# Substitutions in a minibinder for a PadR family regulator

The starting design was a 68-residue minibinder that laid two helices against a PadR family transcriptional regulator from Eubacteriales.

Target: MKYGGEPVLGSDVMRGYNDMLILCLLCEDDSYGYAISREIERRSGGRYPIKETTLYAAFGRLEKQGYIAPYQGSETQGRPRTYYTITDDGRKAYAAKCAEWRILKTVVDCFAKEDMKDGSNS

Starting design: HPPTPEEIQEEMAQYRRAMAALGAELQEKIAEYEADPGGPEAAATKEYIETLKRFISEKRIYYEALSQ

Co-folded model of the target and the binder:
């Protein structure tokens, strides 16, 4: 859904990176689905309001792969809530995806020249 | 720190939207599974259906607790 004409990234553009975004946040702290969804949108400056189905599909995939594990937390005033924690394998997967992104960015930057500025300012 | 009343209301609204979206996806995946239950992806689809049911149930439980 688009509001106010502000550009918003769709799931096709972000394919292959949703898992990394979730793992990034879980590397920082254990969290839960609503908080993760809000933080992805907030940290992207509103440019990526991840769809709920995309988010929960990623949780299922990451859990099956052993990259995250659910547990029942009570930090919201004693109300039960499913939290996720990242595993050691999940931290390795995050690091690998970061390395892949660095290479990808270098390649794409060779061709995305319309607004690119090099490190020389003369 | 504890959420503000505005943050609680936004969370509840998001839970309603998430449960509706996950519910619609669940129905779509059930139909997909039933159309080809012997197909090569049927086991993965069935596993995903159970995952969706779990997520919807967990969100419903928490949503009802918030609404008290």
């Amino acid at each position: 859904m688009k509001y106010g004409g502000e550009p918003v990234l769709g799931s096709d553009v972000m394919r292959g990176y949703n898992d990394m975004l979730i793992l990034c946040l879980l590397c920082e702290d254990d969290s839960y689905g609503y908080a993760i969804s809000r933080e992805i949108e907030r940290r992207s400056g509103g440019r990526y309001p991840i769809k709920e189905t995309t988010l929960y599909a990623a949780f299922g995939r990451l859990e099956k792969q052993g990259y995250i594990a659910p547990y029942q937390g009570s930090e919201t005033q004693g109300r039960p809530r499913t939290y996720y924690t990242i595993t050691d394998d999940g931290r390795k997967a995050y690091a690998a995806k970061c390395a892949e992104w660095r290479i990808l960015k270098t390649v794409v930057d060779c061709f995305a020249k319309e607004d690119m500025k090099d490190g020389s300012n003369s | 720190h504890p959420p503000t009343p505005e943050e609680i209301q936004e969370e509840m609204a998001q839970y309603r939207r998430a449960m509706a979206a996950l519910g619609a996806e669940l129905q779509e995946k059930i139909a997909e599974y039933e159309a080809d239950p012997g197909g090569p992806e049927a086991a993965a689809t069935k596993e995903y259906i159970e995952t969706l049911k779990r997520f919807i149930s967990e969100k419903r439980i928490y949503y009802e607790a918030l609404s008290q």

The binder's first helix ran past target Tyr34, Glu52 and Thr53. Its second stretched from target Lys64 to the segment spanning Arg79 to Thr82, and both helices touched target Tyr56. All structures and binding outcomes here are predictions from modeled interfaces, not measurements.

## Trial 1: Gln14Trp

Gln14, in the binder's first helix, rested against target Tyr34 and hydrogen-bonded to Ser37 and Glu52. With tryptophan there, predicted affinity increased greatly.

Trp14 kept the bond to target Ser37 and lay against Gly33, Tyr34, Glu52, Leu55 and Tyr56, while binder Tyr15 eased off target Tyr34. The broad ring probably filled space that glutamine left open. This became the running best.

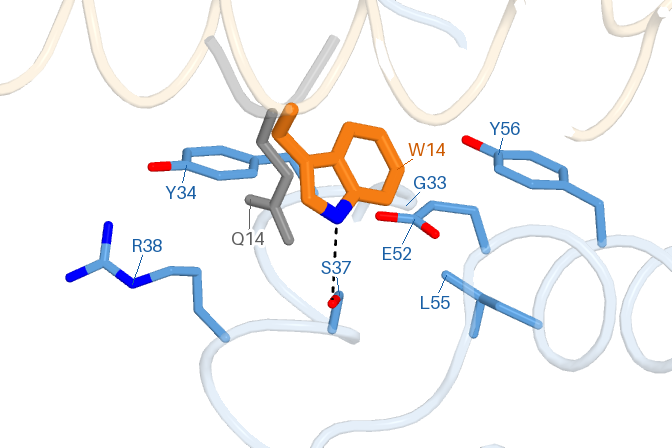
Gln14Trp, with the old side chain gray, the new one orange and target residues blue, including Tyr34, Ser37, Glu52 and Tyr56. Throughout, dashed lines are the polar contacts of just the one model drawn; the description keeps to bonds found in a majority of the models.

## Trial 2: Glu11Trp + Ala65Asp + Gln68Asp

Binder Glu11 touched target Tyr34 and formed a salt bridge with Arg81. Near the binder's end, Ala65 met target Arg79 through packing and a backbone hydrogen bond, and Gln68 grazed the same arginine.

The variant was a much poorer predicted binder and could not be placed reliably on the target. Losing the salt bridge may have mattered, but the substitutions were not separated.

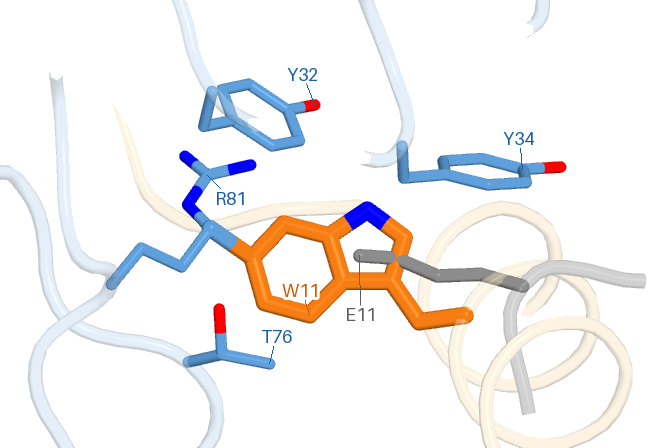
Glu11Trp with target Tyr32, Tyr34, Thr76 and Arg81.

## Trial 3: Gln9Glu + Lys53Ala + Lys59Met

Binder Gln9 and Lys53 had no lasting contact with the target, while Lys59, in the second helix, leaned on target Tyr56 and hydrogen-bonded to it. Together, the substitutions were predicted to boost binding greatly.

Met59 stayed against Tyr56 without the hydrogen bond, binder Leu22 gained contact with target Glu52, and the other two positions remained off the interface. Methionine may suit an aromatic neighbor while avoiding the cost of burying a charge, though its own contribution is unknown. All three were carried forward.

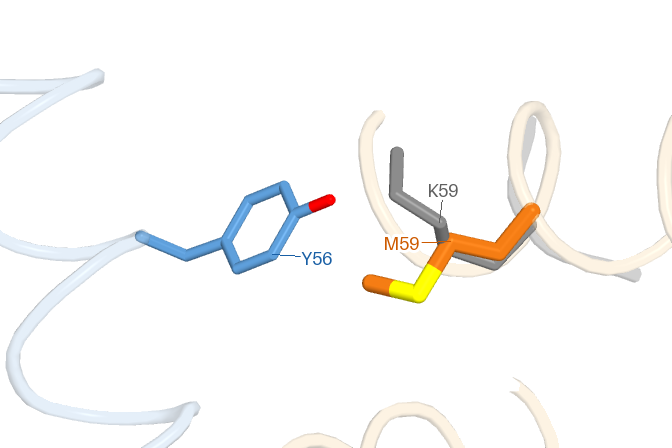
Lys59Met beside target Tyr56.

## Trial 4: Leu22Tyr

Leu22, in the first helix, nestled among target Glu52, Thr53 and Tyr56. Tyrosine was predicted to be very harmful.

It hydrogen-bonded to the target backbone at Thr53 and Ala57, and new contacts appeared elsewhere. However, binder Glu11 lost its salt bridge to target Arg81, and binder Glu25 left target Thr53. The larger ring may have shifted the binder at a cost the new bonds could not repay.

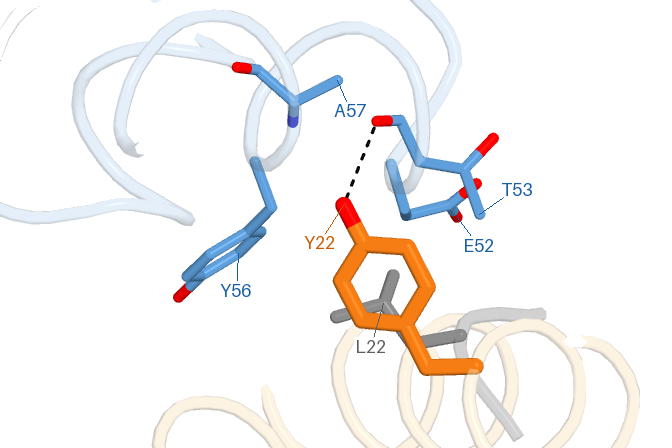
Leu22Tyr among target Glu52, Thr53, Tyr56 and Ala57.

## Trial 5: Glu58Ser

In the running best, Glu58 of the second helix hydrogen-bonded to target Thr82. Serine left predicted affinity about the same. It bonded to Thr82 too, suggesting that glutamate's length and charge were dispensable. The running best kept Glu58.

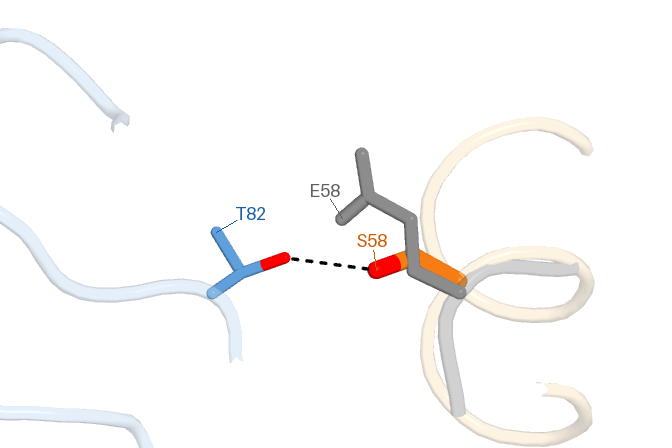
Glu58Ser beside target Thr82.

## Trial 6: Glu11Asp

This substitution shortened the first-helix acid that touched target Tyr34 and paired with Arg81. Predicted affinity decreased.

Asp11 retained both interactions, so the contacts alone do not explain the loss. A shorter reach may have made their geometry less favorable.

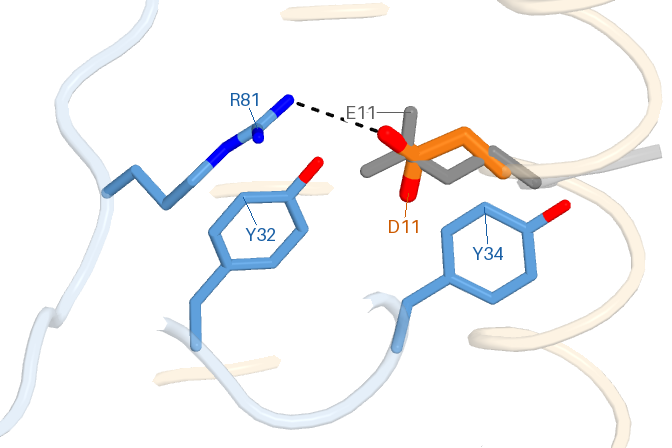
Glu11Asp with target Tyr32, Tyr34 and Arg81.

## Trial 7: Tyr48Ile

Tyr48, in the second helix, lay against target Ala57. Isoleucine was predicted to be harmless, but brought no gain and was not kept.

Ile48 made no consistent target contact. Binder Leu22 and Glu25 lost touch with target Glu52 and Thr53, respectively, while binder Glu58 settled against target Thr82. The Ala57 contact apparently counted for little.

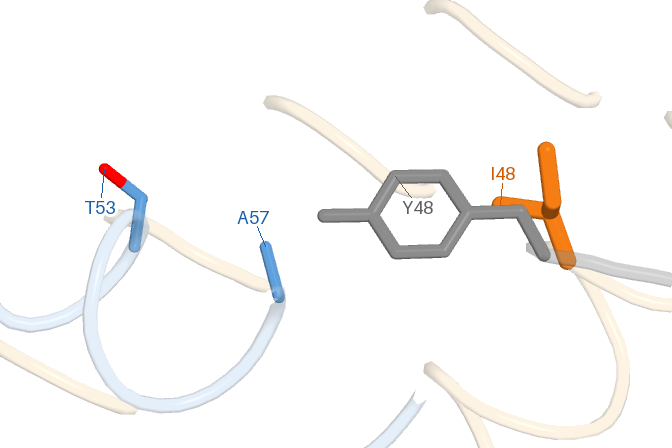
Tyr48Ile near target Thr53 and Ala57.

## Trial 8: Glu47Lys + Phe55Ala + Glu58His

Along the second helix, Glu47 formed a salt bridge with target Lys64, Phe55 covered target Tyr56, Phe59 and Gly60, and Glu58 bonded to target Thr82. Replacing all three was predicted to diminish binding sharply.

Lys47 lost the bridge, Ala55 reached only Tyr56, and His58 merely brushed Thr82. Lost aromatic packing and a positive charge near Lys64 are both plausible causes.

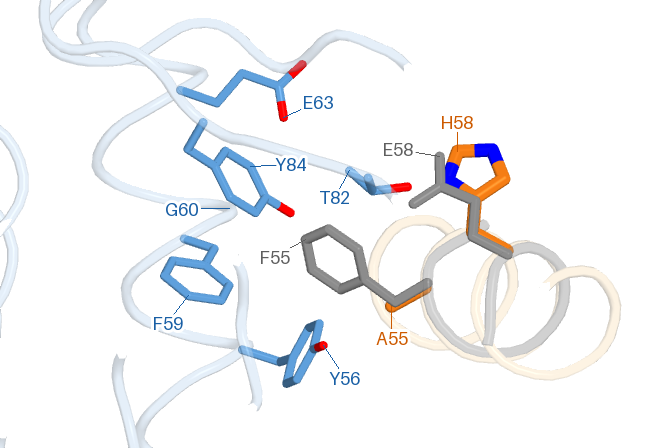
Phe55Ala + Glu58His with target residues including Tyr56, Phe59, Gly60 and Thr82.

## Trial 9: Glu11Arg

Arginine reversed the charge of binder Glu11, the neighbor of target Tyr34 and salt-bridge partner of Arg81. The result was a far poorer predicted binder, with no dependable bound arrangement. Replacing attraction to Arg81 with repulsion is the likely reason.

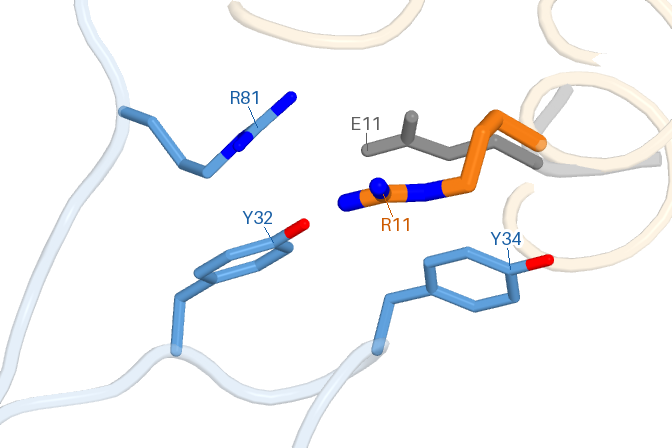
Glu11Arg, laid onto the earlier design's pose, with target Tyr32, Tyr34 and Arg81.

## Trial 10: Glu58Leu

A nonpolar side chain replaced binder Glu58, which hydrogen-bonded to target Thr82. Predicted affinity was essentially unchanged, and the substitution was not kept. Leu58 only skimmed target Gln72 and Thr82, suggesting that the hydrogen bond itself added little.

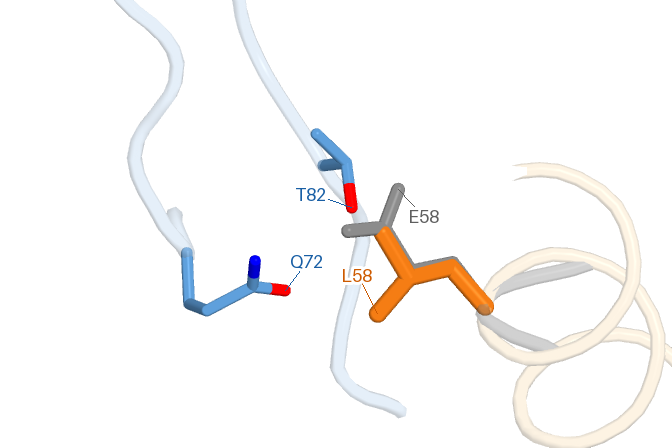
Glu58Leu near target Gln72 and Thr82.

## Trial 11: Trp14Met

Binder Trp14 spanned the target surface from Gly33, Tyr34 and Ser37 across to Glu52, Leu55 and Tyr56. With methionine, predicted affinity decreased steeply.

Only the Tyr34 contact survived. Being hydrophobic was apparently not enough without tryptophan's flat bulk and hydrogen-bonding ability.

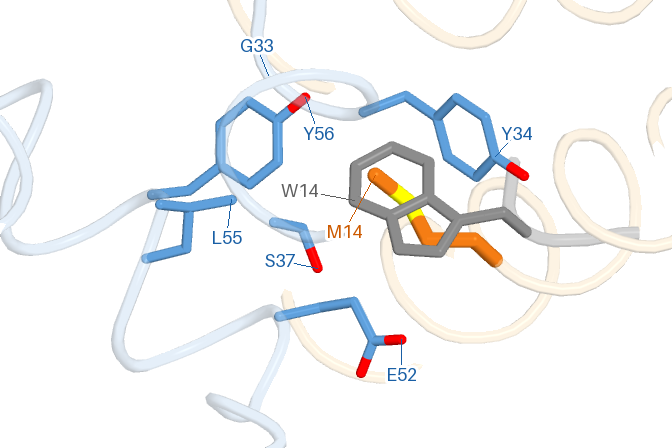
Trp14Met among target Gly33, Tyr34, Ser37, Glu52, Leu55 and Tyr56.

## Trial 12: Arg17Lys + Ala18Gln + Tyr48Phe

In the first helix, Arg17 formed a salt bridge with target Glu52, and Ala18 sat against that same residue. Binder Tyr48 touched target Ala57. The combination was predicted to be very harmful.

Lys17 kept the bridge and Gln18 still touched Glu52, but Phe48 lost contact. Target Glu52 parted from binder Trp14 and met Ala21, while binder Glu25 left target Thr53. Crowding around Glu52 is one possible explanation, though no single substitution can be blamed.

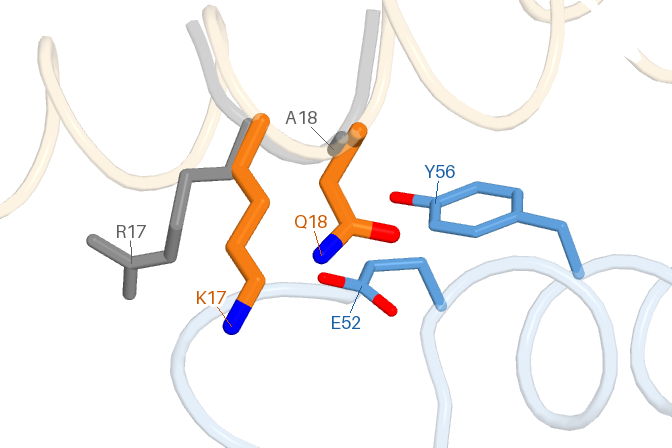
Arg17Lys + Ala18Gln with target Glu52 and Tyr56.

## Trial 13: Glu11Asn + Glu58Gln + Tyr62Lys

Binder Glu11 paired with target Arg81, and binder Glu58 bonded to target Thr82. Tyr62, in the second helix, lay along target Arg79, Pro80 and Arg81, hydrogen-bonding to the last.

These substitutions were predicted to diminish binding greatly, and no trustworthy placement emerged. Removing two acids and adding a lysine probably made a poor match for this positively charged patch.

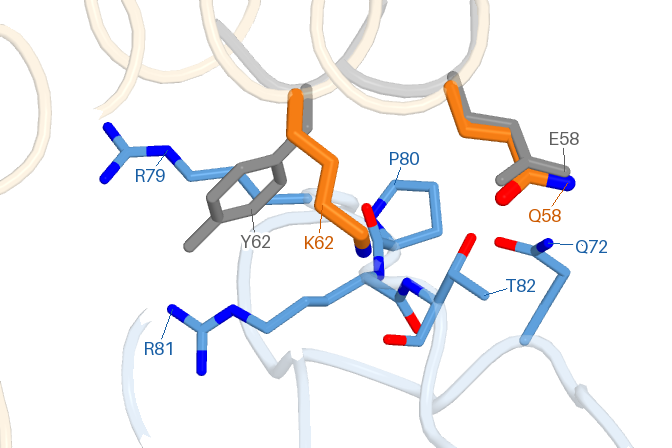
Glu58Gln + Tyr62Lys, laid onto the earlier design's pose, with target Gln72 and Arg79 through Thr82.

## Trial 14: Tyr15Thr

Tyr15, in the first helix, made only glancing contact with target Tyr32 and Tyr34. Threonine was predicted to be harmless, though not helpful. It had no persistent target contact, so the ring seemed expendable. The running best stayed as it was.

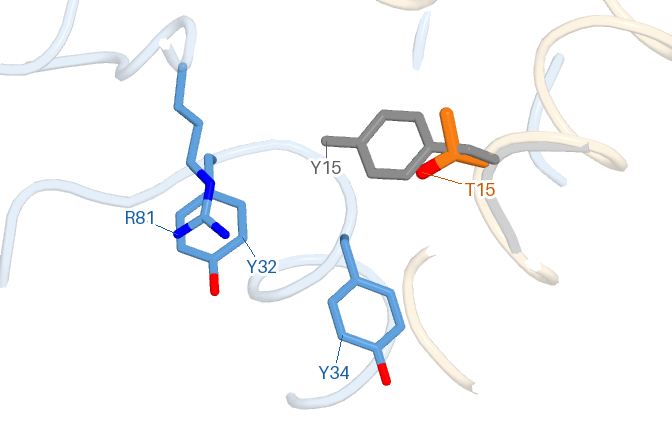
Tyr15Thr near target Tyr32, Tyr34 and Arg81.

## Trial 15: Arg54Gln + Tyr62Asp + Ala65Thr

On the second helix, Arg54 formed a salt bridge with target Glu63, Tyr62 lined target Arg79 through Arg81, and Ala65 touched target Arg79. This variant was a poorer predicted binder.

Gln54 lost the bridge, Asp62 touched only Arg81 and made no hydrogen bond, and Thr65 stayed against Arg79. Either loss could have contributed.

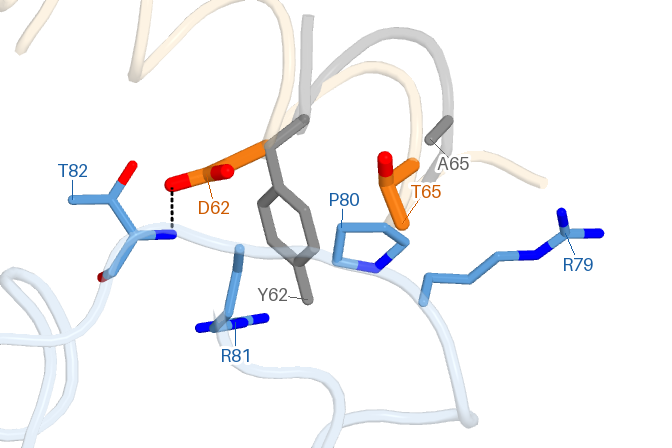
Tyr62Asp + Ala65Thr with target Arg79, Pro80, Arg81 and Thr82.

## Trial 16: Tyr62Glu

Glutamate replaced binder Tyr62, whose ring lay along target Arg79 through Arg81 with a hydrogen bond to Arg81. Predicted affinity increased, and the substitution was kept.

Glu62 rested against target Arg81 and hydrogen-bonded to both the backbone and side chain of Thr82. Binder Ile61 and Ala65 gained contact with target Pro80, and binder Glu58 packed against Thr82, although Trp14 lost target Leu55. Glutamate's charge probably suited the nearby arginines, and its length may have allowed bonds that aspartate had not made.

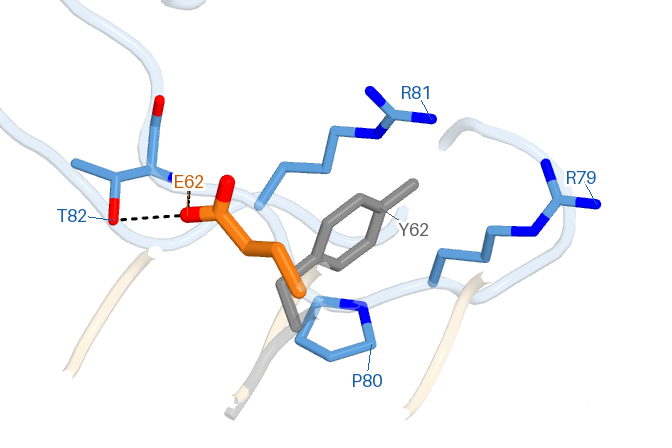
Tyr62Glu with target Arg79, Pro80, Arg81 and Thr82.

## The final design

The overall best carried Gln9Glu + Gln14Trp + Lys53Ala + Lys59Met + Tyr62Glu. It was a far better predicted binder than the start, with a confidently modeled interface.

Final design: HPPTPEEIEEEMAWYRRAMAALGAELQEKIAEYEADPGGPEAAATKEYIETLARFISEMRIEYEALSQ

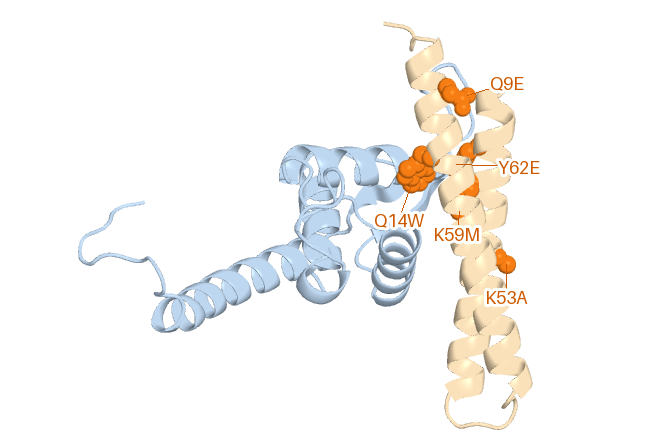
The final complex, with the target pale blue, the binder pale orange and side chains that differ from the start as orange spheres.

## What this target wants

On the binder's first helix, the predictions favor tryptophan at position 14, spanning target Tyr34 to Tyr56 and bonding to Ser37. They favor glutamate at 11 opposite target Arg81, over a shorter acid or a positive charge, and leucine over bulkier tyrosine at 22.

On the second helix, they favor glutamate at 62 to engage target Arg81 and Thr82. Evidence for other positions comes from combined substitutions and is less certain. It supports binder Phe55 and Met59 against target Tyr56, binder Arg17 and a small Ala18 beside target Glu52, and salt bridges from binder Glu47 and Arg54 to target Lys64 and Glu63.

Binder positions 15, 48 and 58 tolerated the single substitutions tried. The predictions argue mainly against shrinking the central aromatic side chains, crowding the first helix against the target, and placing positive charge near target Arg81.